# Mutations in a minibinder against an archaeal CSD domain-containing protein

The target is a CSD domain-containing protein from Archaea.

Target sequence: MEGTVKWFSRDKGYGFIEGEDGKDYFVHNSALDGTFLREGDKVSFEPTETDKGVQAQNVTLLQKGSEIGTEETEASEESTEESETKEDSEEF

Starting binder sequence: QLLMRMKRRLSNYARQMKIYINLATEIVERKLAKGPTMSLKSIRIGLYEMRESNIDMMRKLKKGEVTKSIVRDARMLANGLKKTHRKVSQ

Backbone model:
């Protein structure tokens, strides 16, 4: 199943992936082999029953959410239109 | 001065997390009772982990451990939890 990372906390070591079915799946950093996910990353994963419950497993990064124009040529020197979304300044 | 603003922001996020964790947990348990799905079981584990994070955040706040990275992470978690609550409420 493919999905997009909704959020991931490095400090806590977990997050959620929105699957292509439109549903949310929990992911723990133990499924990531030392890599970290970021909001907007495209991933492949398998929802799997574990002894703790259902978790995303076999997580593979397909595309970084911050990079779209992918020339891999040093990168993205054309932050052509990647600006951050502003909803993170929402007040509670 | 900066520390005071960061402490206030962390307190706000901790309070908001607690509210949304409780609301989302109730909804998820009710839906699981009607028909368990893998996604609902997965969300329940996530809510448990977020509850533990909320307790840990409150503990750090009480000890005065407030940094920009902690506040940023708490904001991300609170916003993510708000999105989760909205989705399970449909």
């Amino acid at each position: 199943m493919e999905g997009t990372v909704k959020w991931f906390s490095r400090d806590k070591g977990y997050g959620f992936i929105e699957g292509e079915d439109g549903k949310d799946y929990f992911v723990h950093n133990s499924a990531l082999d030392g890599t970290f996910l970021r909001e907007g990353d495209k991933v492949s994963f398998e929802p799997t029953e574990t002894d703790k419950g259902v978790q995303a497993q076999n997580v593979t990064l397909l595309q970084k959410g911050s990079e779209i124009g992918t020339e891999e040529t040093e990168a993205s020197e054309e932050s052509t239109e990647e600006s951050e979304t502003k909803e993170d300044s929402e007040e509670f | 001065q900066l520390l005071m603003r960061m402490k206030r922001r962390l307190s706000n996020y901790a309070r908001q997390m607690k509210i949304y964790i409780n609301l989302a947990t109730e909804i998820v348990e009710r839906k699981l009772a009607k028909g368990p799905t893998m996604s609902l079981k997965s969300i329940r584990i996530g809510l448990y982990e977020m509850r533990e994070s909320n307790i840990d955040m409150m503990r750090k706040l009480k000890k005065g451990e407030v940094t920009k990275s902690i506040v940023r992470d708490a904001r991300m978690l609170a916003n993510g939890l708000k999105k989760t609550h909205r989705k399970v409420s449909q």

All structures and effects on binding described here are computed, and none has been tested by experiment.

## Step 1: S53V and L77F

The starting binder is the first reference. Its Ser53, on helix 2, lies against target Lys12 and hydrogen-bonds to Tyr14, while its Leu77, on helix 3, rests on target Trp7, Ser9 and Tyr14. Together, S53V and L77F are predicted to reduce affinity greatly.

The variant cannot be placed reliably on the target. Valine has no hydroxyl to offer target Tyr14, and phenylalanine may crowd the same patch, so either could be responsible.

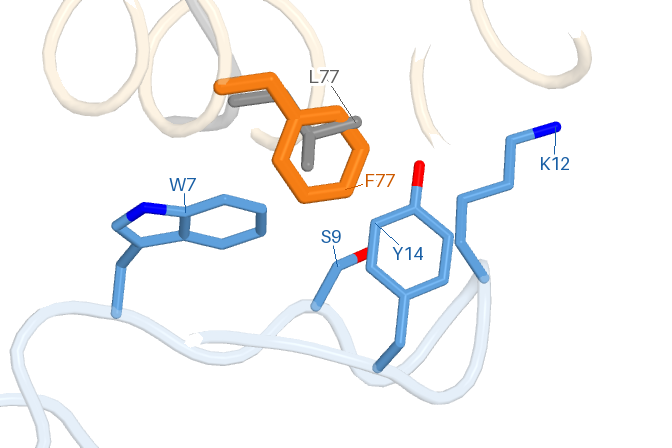
L77F is overlaid on the reference pose near target Trp7, Ser9, Lys12 and Tyr14, with the old side chain gray, the new one orange and target residues blue. These views use one predicted model apiece and draw its polar contacts as dashes; a bond that most other predictions lack is treated as absent in the text.

## Step 2: G46Q and K82R

Binder Gly46, on helix 2, grazes target Phe16 and Phe26, and binder Lys82, on helix 3, has no lasting contact. The binder with G46Q and K82R is expected to underperform the reference by a wide margin.

No dependable binding mode emerges. Arginine preserves the charge at position 82, so the likelier cause is a glutamine with too little room beside the target's rings.

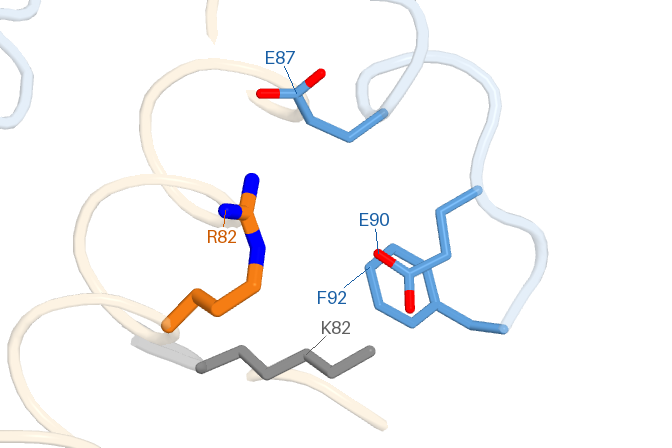
K82R is overlaid on the reference pose near target Glu87, Glu90 and Phe92.

## Step 3: G46T and M50A

G46T enlarges the same glycine, and M50A shortens a helix 2 methionine that covers target Trp7, Tyr14 and Phe16. Of the reference and this variant, the better predicted binder is the reference.

Thr46 meets target Phe16, but Ala50 only brushes target Tyr14. The binder shifts and loses contacts with target Asp24 and Tyr25. Both added bulk and lost hydrophobic cover may contribute.

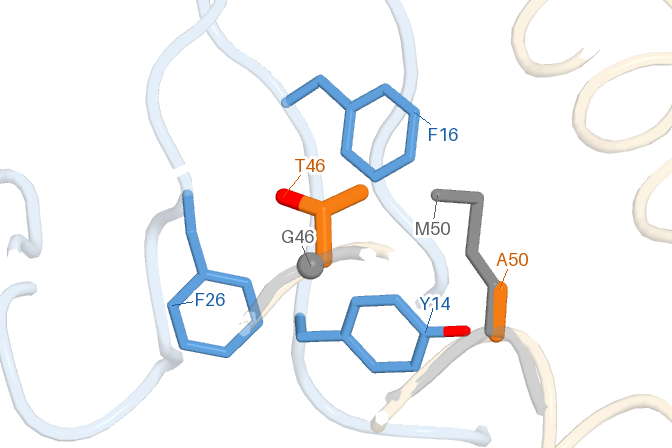
M50A and G46T are shown with target Tyr14, Phe16 and Phe26.

## Step 4: Q1S

Q1S changes the binder's first residue, which has no regular partner on the target. Modeled binding by the variant resembles that of the reference, and the mutation is set aside.

Ser1 is equally uninvolved, as suits a terminus outside the interface, although helix 3 contacts vary somewhat.

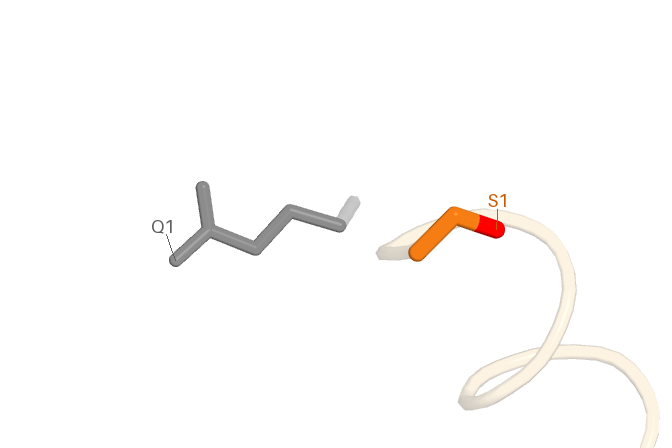
Q1S is shown with no target residue close enough to draw.

## Step 5: R9M and S39E

Binder Arg9, on helix 1, makes no lasting contact. Binder Ser39, on helix 2, touches target Lys23 and Tyr25 and hydrogen-bonds to the backbone of Asp24. For R9M with S39E, the model expects binding to rise, and the variant becomes the reference.

Met9 stays out of the interface. Glu39 keeps the backbone bond and lies against target Lys23 and Asp24, where the lysine's charge may offset repulsion from the aspartate. Elsewhere, binder Arg72 and Asp73 gain salt bridges to target Asp11 and Lys12, respectively. Neither mutation can be credited alone.

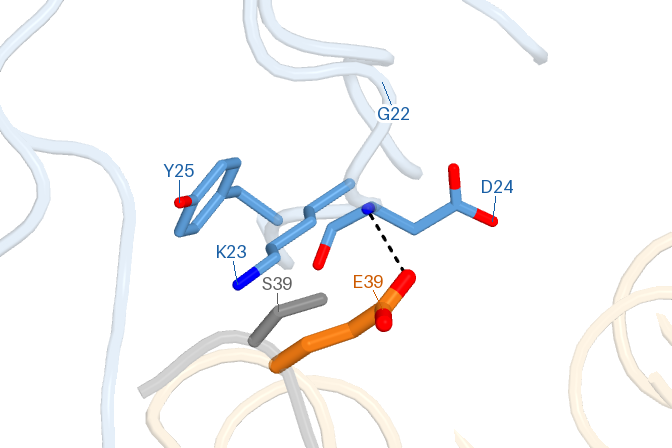
S39E is shown with target Gly22, Lys23, Asp24 and Tyr25.

## Step 6: M76P

M76P replaces a helix 3 methionine that rests on target Ser9. Against the target, the variant is predicted to perform worse than the reference.

Pro76 only skims target Trp7, and binder Asp73 loses its salt bridge. Proline lacks the amide hydrogen that a helix needs and probably disturbs this stretch of backbone.

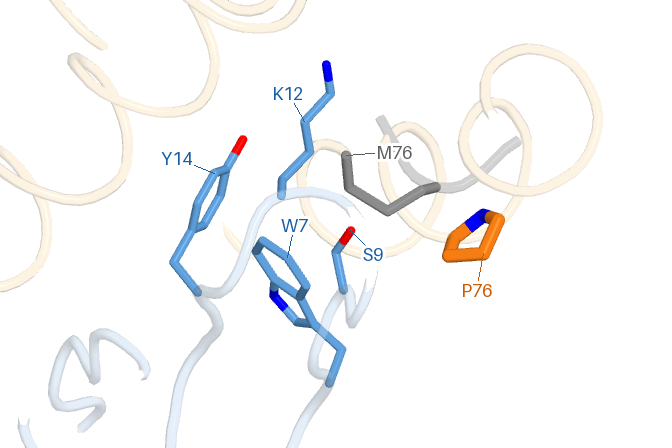
M76P is shown with target Trp7, Ser9, Lys12 and Tyr14.

## Step 7: S42Y and S53Y

Binder Ser42, on helix 2, touches target Tyr25 and Val54 and hydrogen-bonds to the backbone of Phe26 and Val54. Binder Ser53 bonds to target Tyr14. In the model, S42Y with S53Y is a strongly affinity-reducing change.

The complex has no trustworthy arrangement. Tyrosine retains a hydroxyl but carries it beyond a large ring, probably too far out to reproduce either serine's bonds.

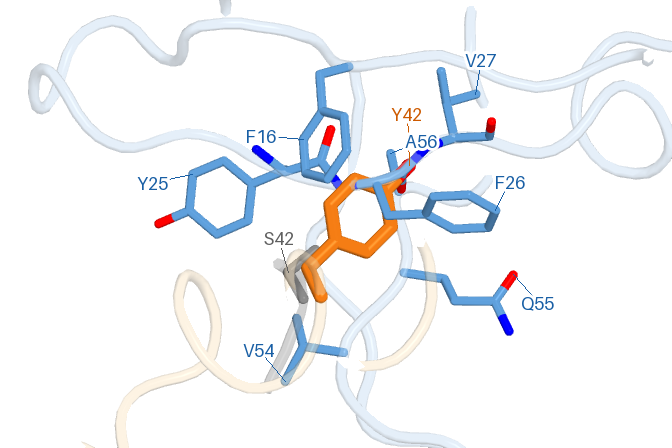
S42Y is overlaid on the reference pose near target Tyr25, Phe26 and Val54.

## Step 8: K41M and R72N

Binder Lys41, on helix 2, forms a salt bridge with target Glu49 and leans on Val54, while binder Arg72, on helix 3, pairs with target Asp11. The binder with K41M and R72N is predicted to fall far short of the reference.

Its position on the target is unresolved. Both replacements are neutral, so the loss of one or both charge pairs is a plausible cause.

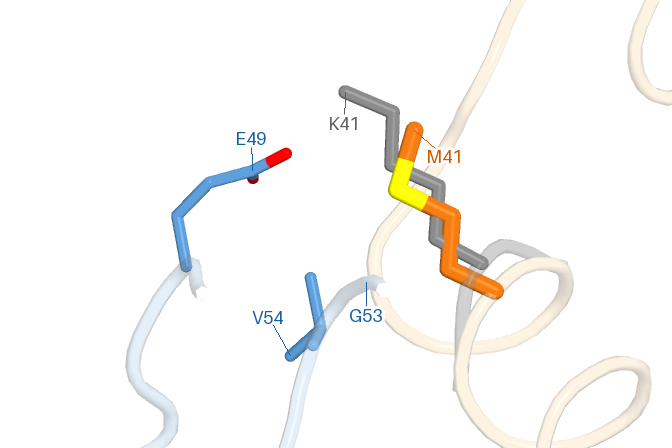
K41M is overlaid on the reference pose near target Glu49, Gly53 and Val54.

## Step 9: G80V

G80V adds a branched side chain where helix 3 just reaches target Trp7. Between reference and variant, the model favors the reference.

Val80 settles against that tryptophan, but binder Met50 loses target Trp7 and Tyr14, and binder Glu49 loses its backbone hydrogen bond to that tyrosine. The added bulk appears to win one contact by displacing more useful ones.

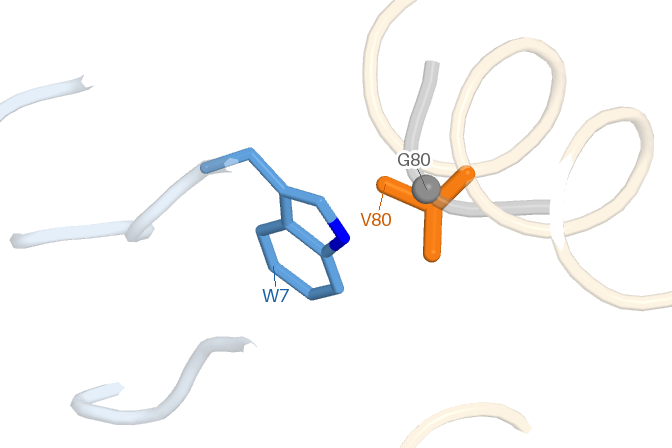
G80V is shown with target Trp7.

## Step 10: I45V

Binder Ile45, on helix 2, contacts target Phe26 and the stretch from Lys52 to Gln55. Computed binding by the I45V variant is similar to that of the reference, which keeps isoleucine.

Val45 retains target Phe26, Lys52 and Gly53 but no longer reaches Val54 or Gln55, suggesting that the extra reach adds little.

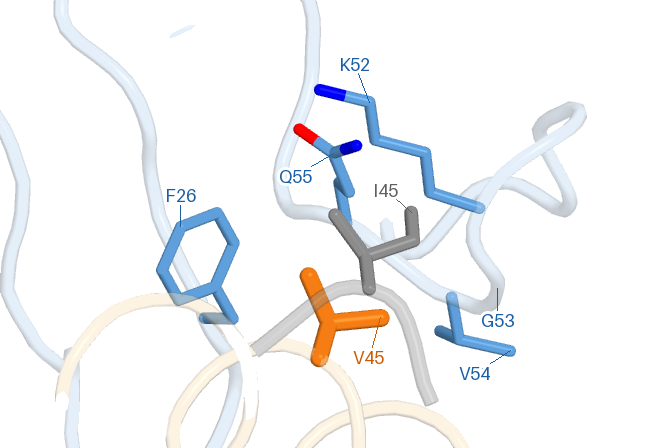
I45V is shown with target Phe26 and Lys52 through Gln55.

## Step 11: N79Y and K87V

On helix 3, Asn79 lightly touches target Trp7 and Glu87, while binder Lys87 lies against target Asp24 and hydrogen-bonds to the backbone of Gly22. For N79Y with K87V, the model expects binding to fall steeply.

Tyr79 meets target Lys6 and Trp7, Val87 finds no steady partner, and the binder shifts, taking its Met50 and Lys83 off target Trp7. Competition for the tryptophan and loss of the lysine's bond could both matter.

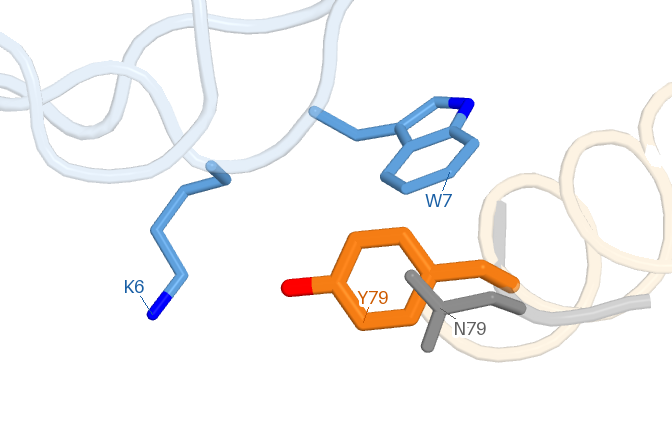
N79Y is shown with target Lys6 and Trp7.

## Step 12: K41L and E49L

K41L replaces the lysine paired with target Glu49. E49L changes the binder's own Glu49, on helix 2, which lies across target Tyr14 and Phe26 and bonds to the tyrosine through its backbone. The variant is predicted to perform far worse than the reference.

No reliable complex results. As in step 8, position 41 can no longer form a salt bridge, a possible shared cause that neither step isolates.

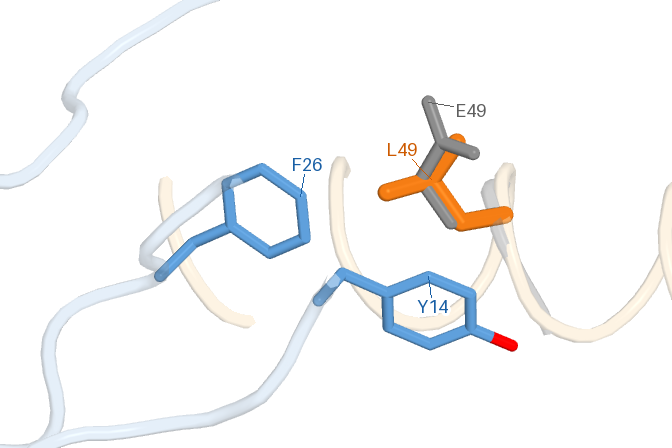
E49L is overlaid on the reference pose near target Tyr14 and Phe26.

## Step 13: G46S and D73E

Binder Gly46 faces target Phe16 and Phe26. Binder Asp73, on helix 3, pairs with target Lys12 close to the like-charged Asp11. G46S with D73E is computed to reduce affinity sharply.

The binder's placement is uncertain despite the modest chemical changes. Even serine may be too large at position 46, or the longer glutamate may misplace its charge.

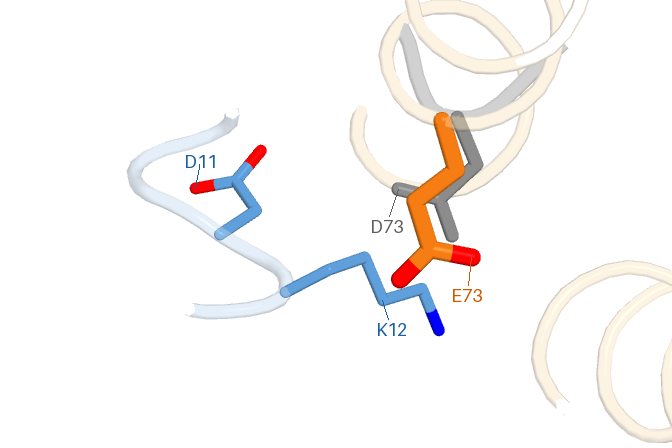
D73E is overlaid on the reference pose near target Asp11 and Lys12.

## Step 14: S42A and G80W

S42A changes the serine that bonds to the backbone of target Phe26 and Val54, and G80W changes the glycine beside target Trp7. This binder is expected to underperform the reference severely.

Ala42 touches only target Val54, without hydrogen bonds. The binder shifts, with Trp80 reaching target Phe16 and bonding to Asp24. These gains apparently cannot offset the missing hydroxyl, the displacement, or both.

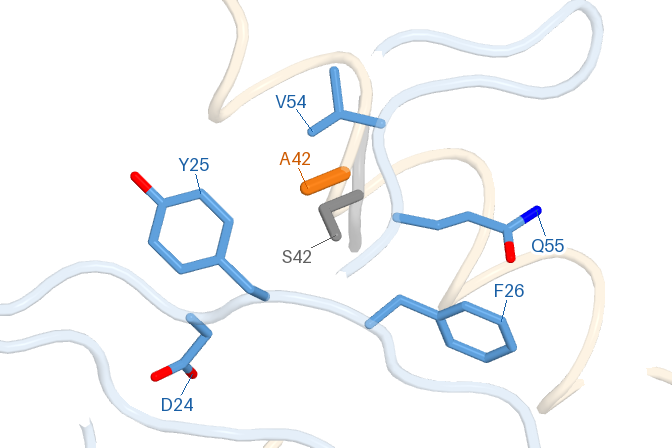
S42A is shown with target Tyr25, Phe26 and Val54.

## Step 15: Q1S and M76V

Q1S returns at the free terminus, now with M76V at the helix 3 position touching target Ser9. Of the two designs, the better predicted binder is the variant, which becomes the reference.

Ser1 still has no partner, and Val76 still touches target Ser9. Binder Asp73 trades its salt bridge for contact with target Asp11. Since Q1S alone is neutral in step 4, M76V is the likelier contributor, but the contacts do not explain the gain.

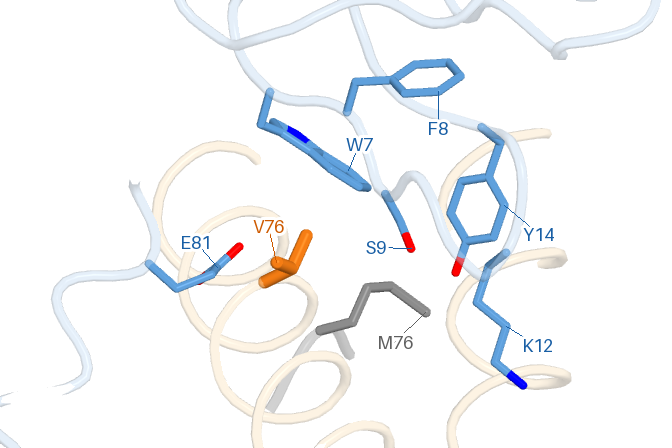
M76V is shown with target Trp7, Ser9, Lys12 and Tyr14.

## Step 16: K60Y and D73R

Binder Lys60, on helix 2, sits near target Lys12, and binder Asp73 touches target Asp11, both like-charge pairings. Predicted binding with K60Y and D73R trails far behind that of the reference.

The model finds no convincing complex, although charge alone would argue for both mutations. Arginine might be repelled by target Lys12, or either larger side chain might fit poorly.

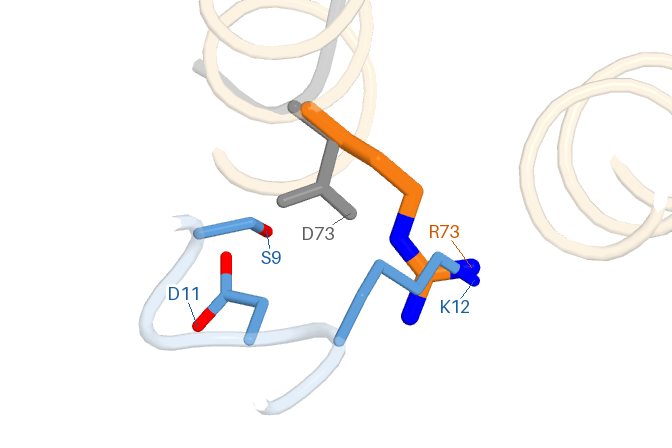
D73R is overlaid on the reference pose near target Ser9, Asp11 and Lys12.

## Step 17: E39W

Binder Glu39 contacts target Lys23 and Asp24 and bonds to the latter's backbone. For E39W, the model expects binding to hold, and the reference keeps glutamate.

Trp39 lies against target Lys23 and Tyr25, and the binder shifts. New packing and relief of repulsion may balance the lost polar bonds, including that of binder Arg72 to target Asp11.

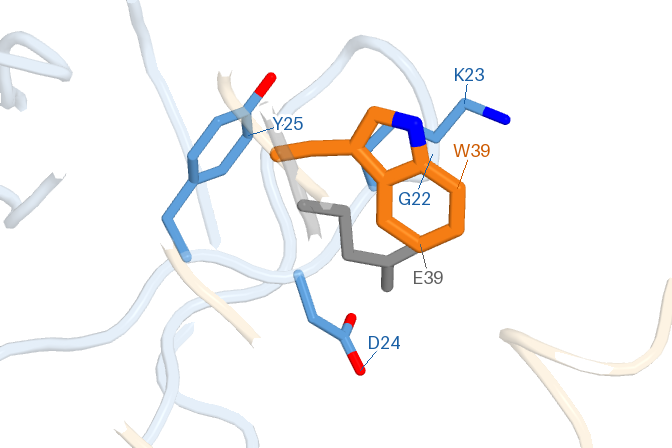
E39W is shown with target Gly22, Lys23, Asp24 and Tyr25.

## Step 18: L77M

In the current reference, Leu77 on helix 3 makes only glancing contact with target Tyr14. The L77M variant is predicted to perform better against the target and becomes the reference.

Met77 reaches target Trp7, Lys12 and Tyr14. Binder Val76 moves from target Ser9 to Trp7, and binder Lys87 gains a salt bridge to target Asp24 while binder Arg72 loses its own. The longer, unbranched methionine probably follows this aromatic surface more closely than leucine can.

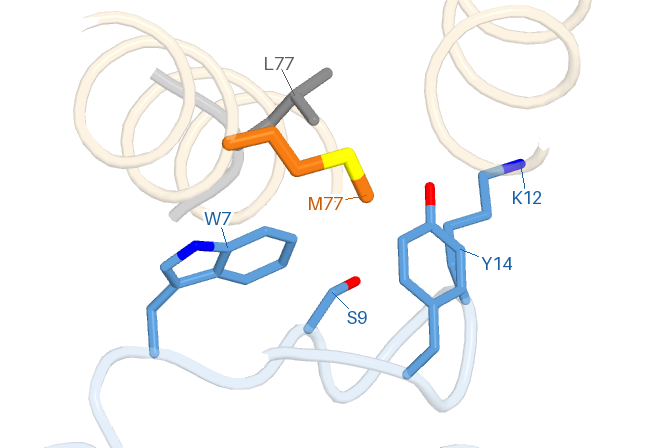
L77M is shown with target Trp7, Ser9, Lys12 and Tyr14.

## Step 19: S42E and K87Q

Binder Ser42 bonds to the backbone of target Phe26 and Val54, while binder Lys87 engages target Asp24 and the backbone of Gly22. S42E with K87Q is predicted to be a strongly affinity-reducing change.

No well-defined complex is obtained. Glutamate probably fits poorly in the serine's close quarters, and glutamine cannot form the lysine's salt bridge.

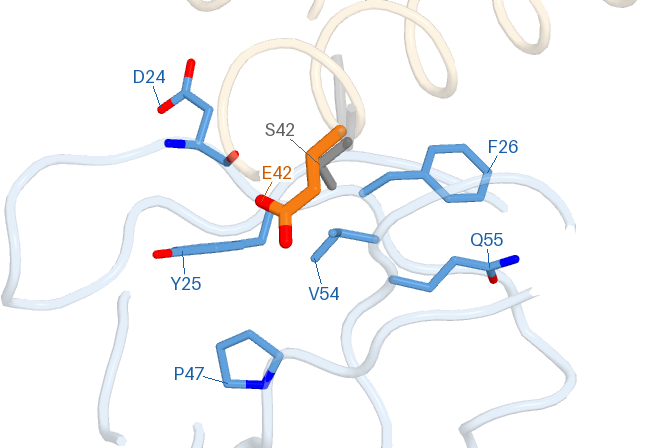
S42E is overlaid on the reference pose near target Asp24, Tyr25, Phe26 and Val54.

## The binder with Q1S, R9M, S39E, M76V and L77M

The best design overall is the reference from step 18. It is predicted to bind far better than the starting binder, and its interface is modeled with confidence.

Final sequence: SLLMRMKRMLSNYARQMKIYINLATEIVERKLAKGPTMELKSIRIGLYEMRESNIDMMRKLKKGEVTKSIVRDARVMANGLKKTHRKVSQ

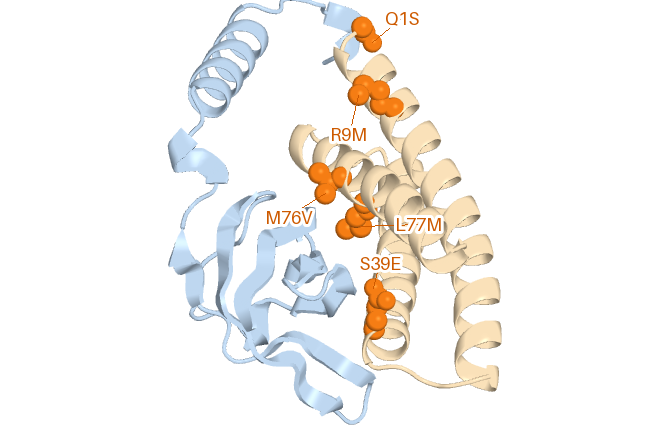
The whole complex is shown with the target pale blue, the binder pale orange and the side chains that differ from the start as orange spheres.

## What the target asks of a binder

The predictions favor two helices that cover the target's aromatic patch of Trp7, Tyr14 and Phe26. Flexible methionines suit binder positions 50 and 77, with valine at 76, isoleucine or valine at 45, and Glu49 lying across the rings. Binder Met38 extends the hydrophobic cover to target Pro47 and Val54.

Around this patch, the favored designs keep small hydrogen-bonding serines at 42 and 53. They also pair binder Lys41, Asp56 and Lys87 with target Glu49, Lys12 and Asp24, respectively, and retain binder Asp73 beside target Ser9. Support for these positions comes from contacts and double mutations, so their separate contributions are uncertain. Binder position 39 is more permissive, accepting glutamate or tryptophan.

The predictions disfavor proline at binder position 76, added bulk at Gly80 and, on the evidence of double mutations only, side chains at Gly46. A new contact appears to be of little use when it pulls the binder's Met50 away from the target's aromatic rings.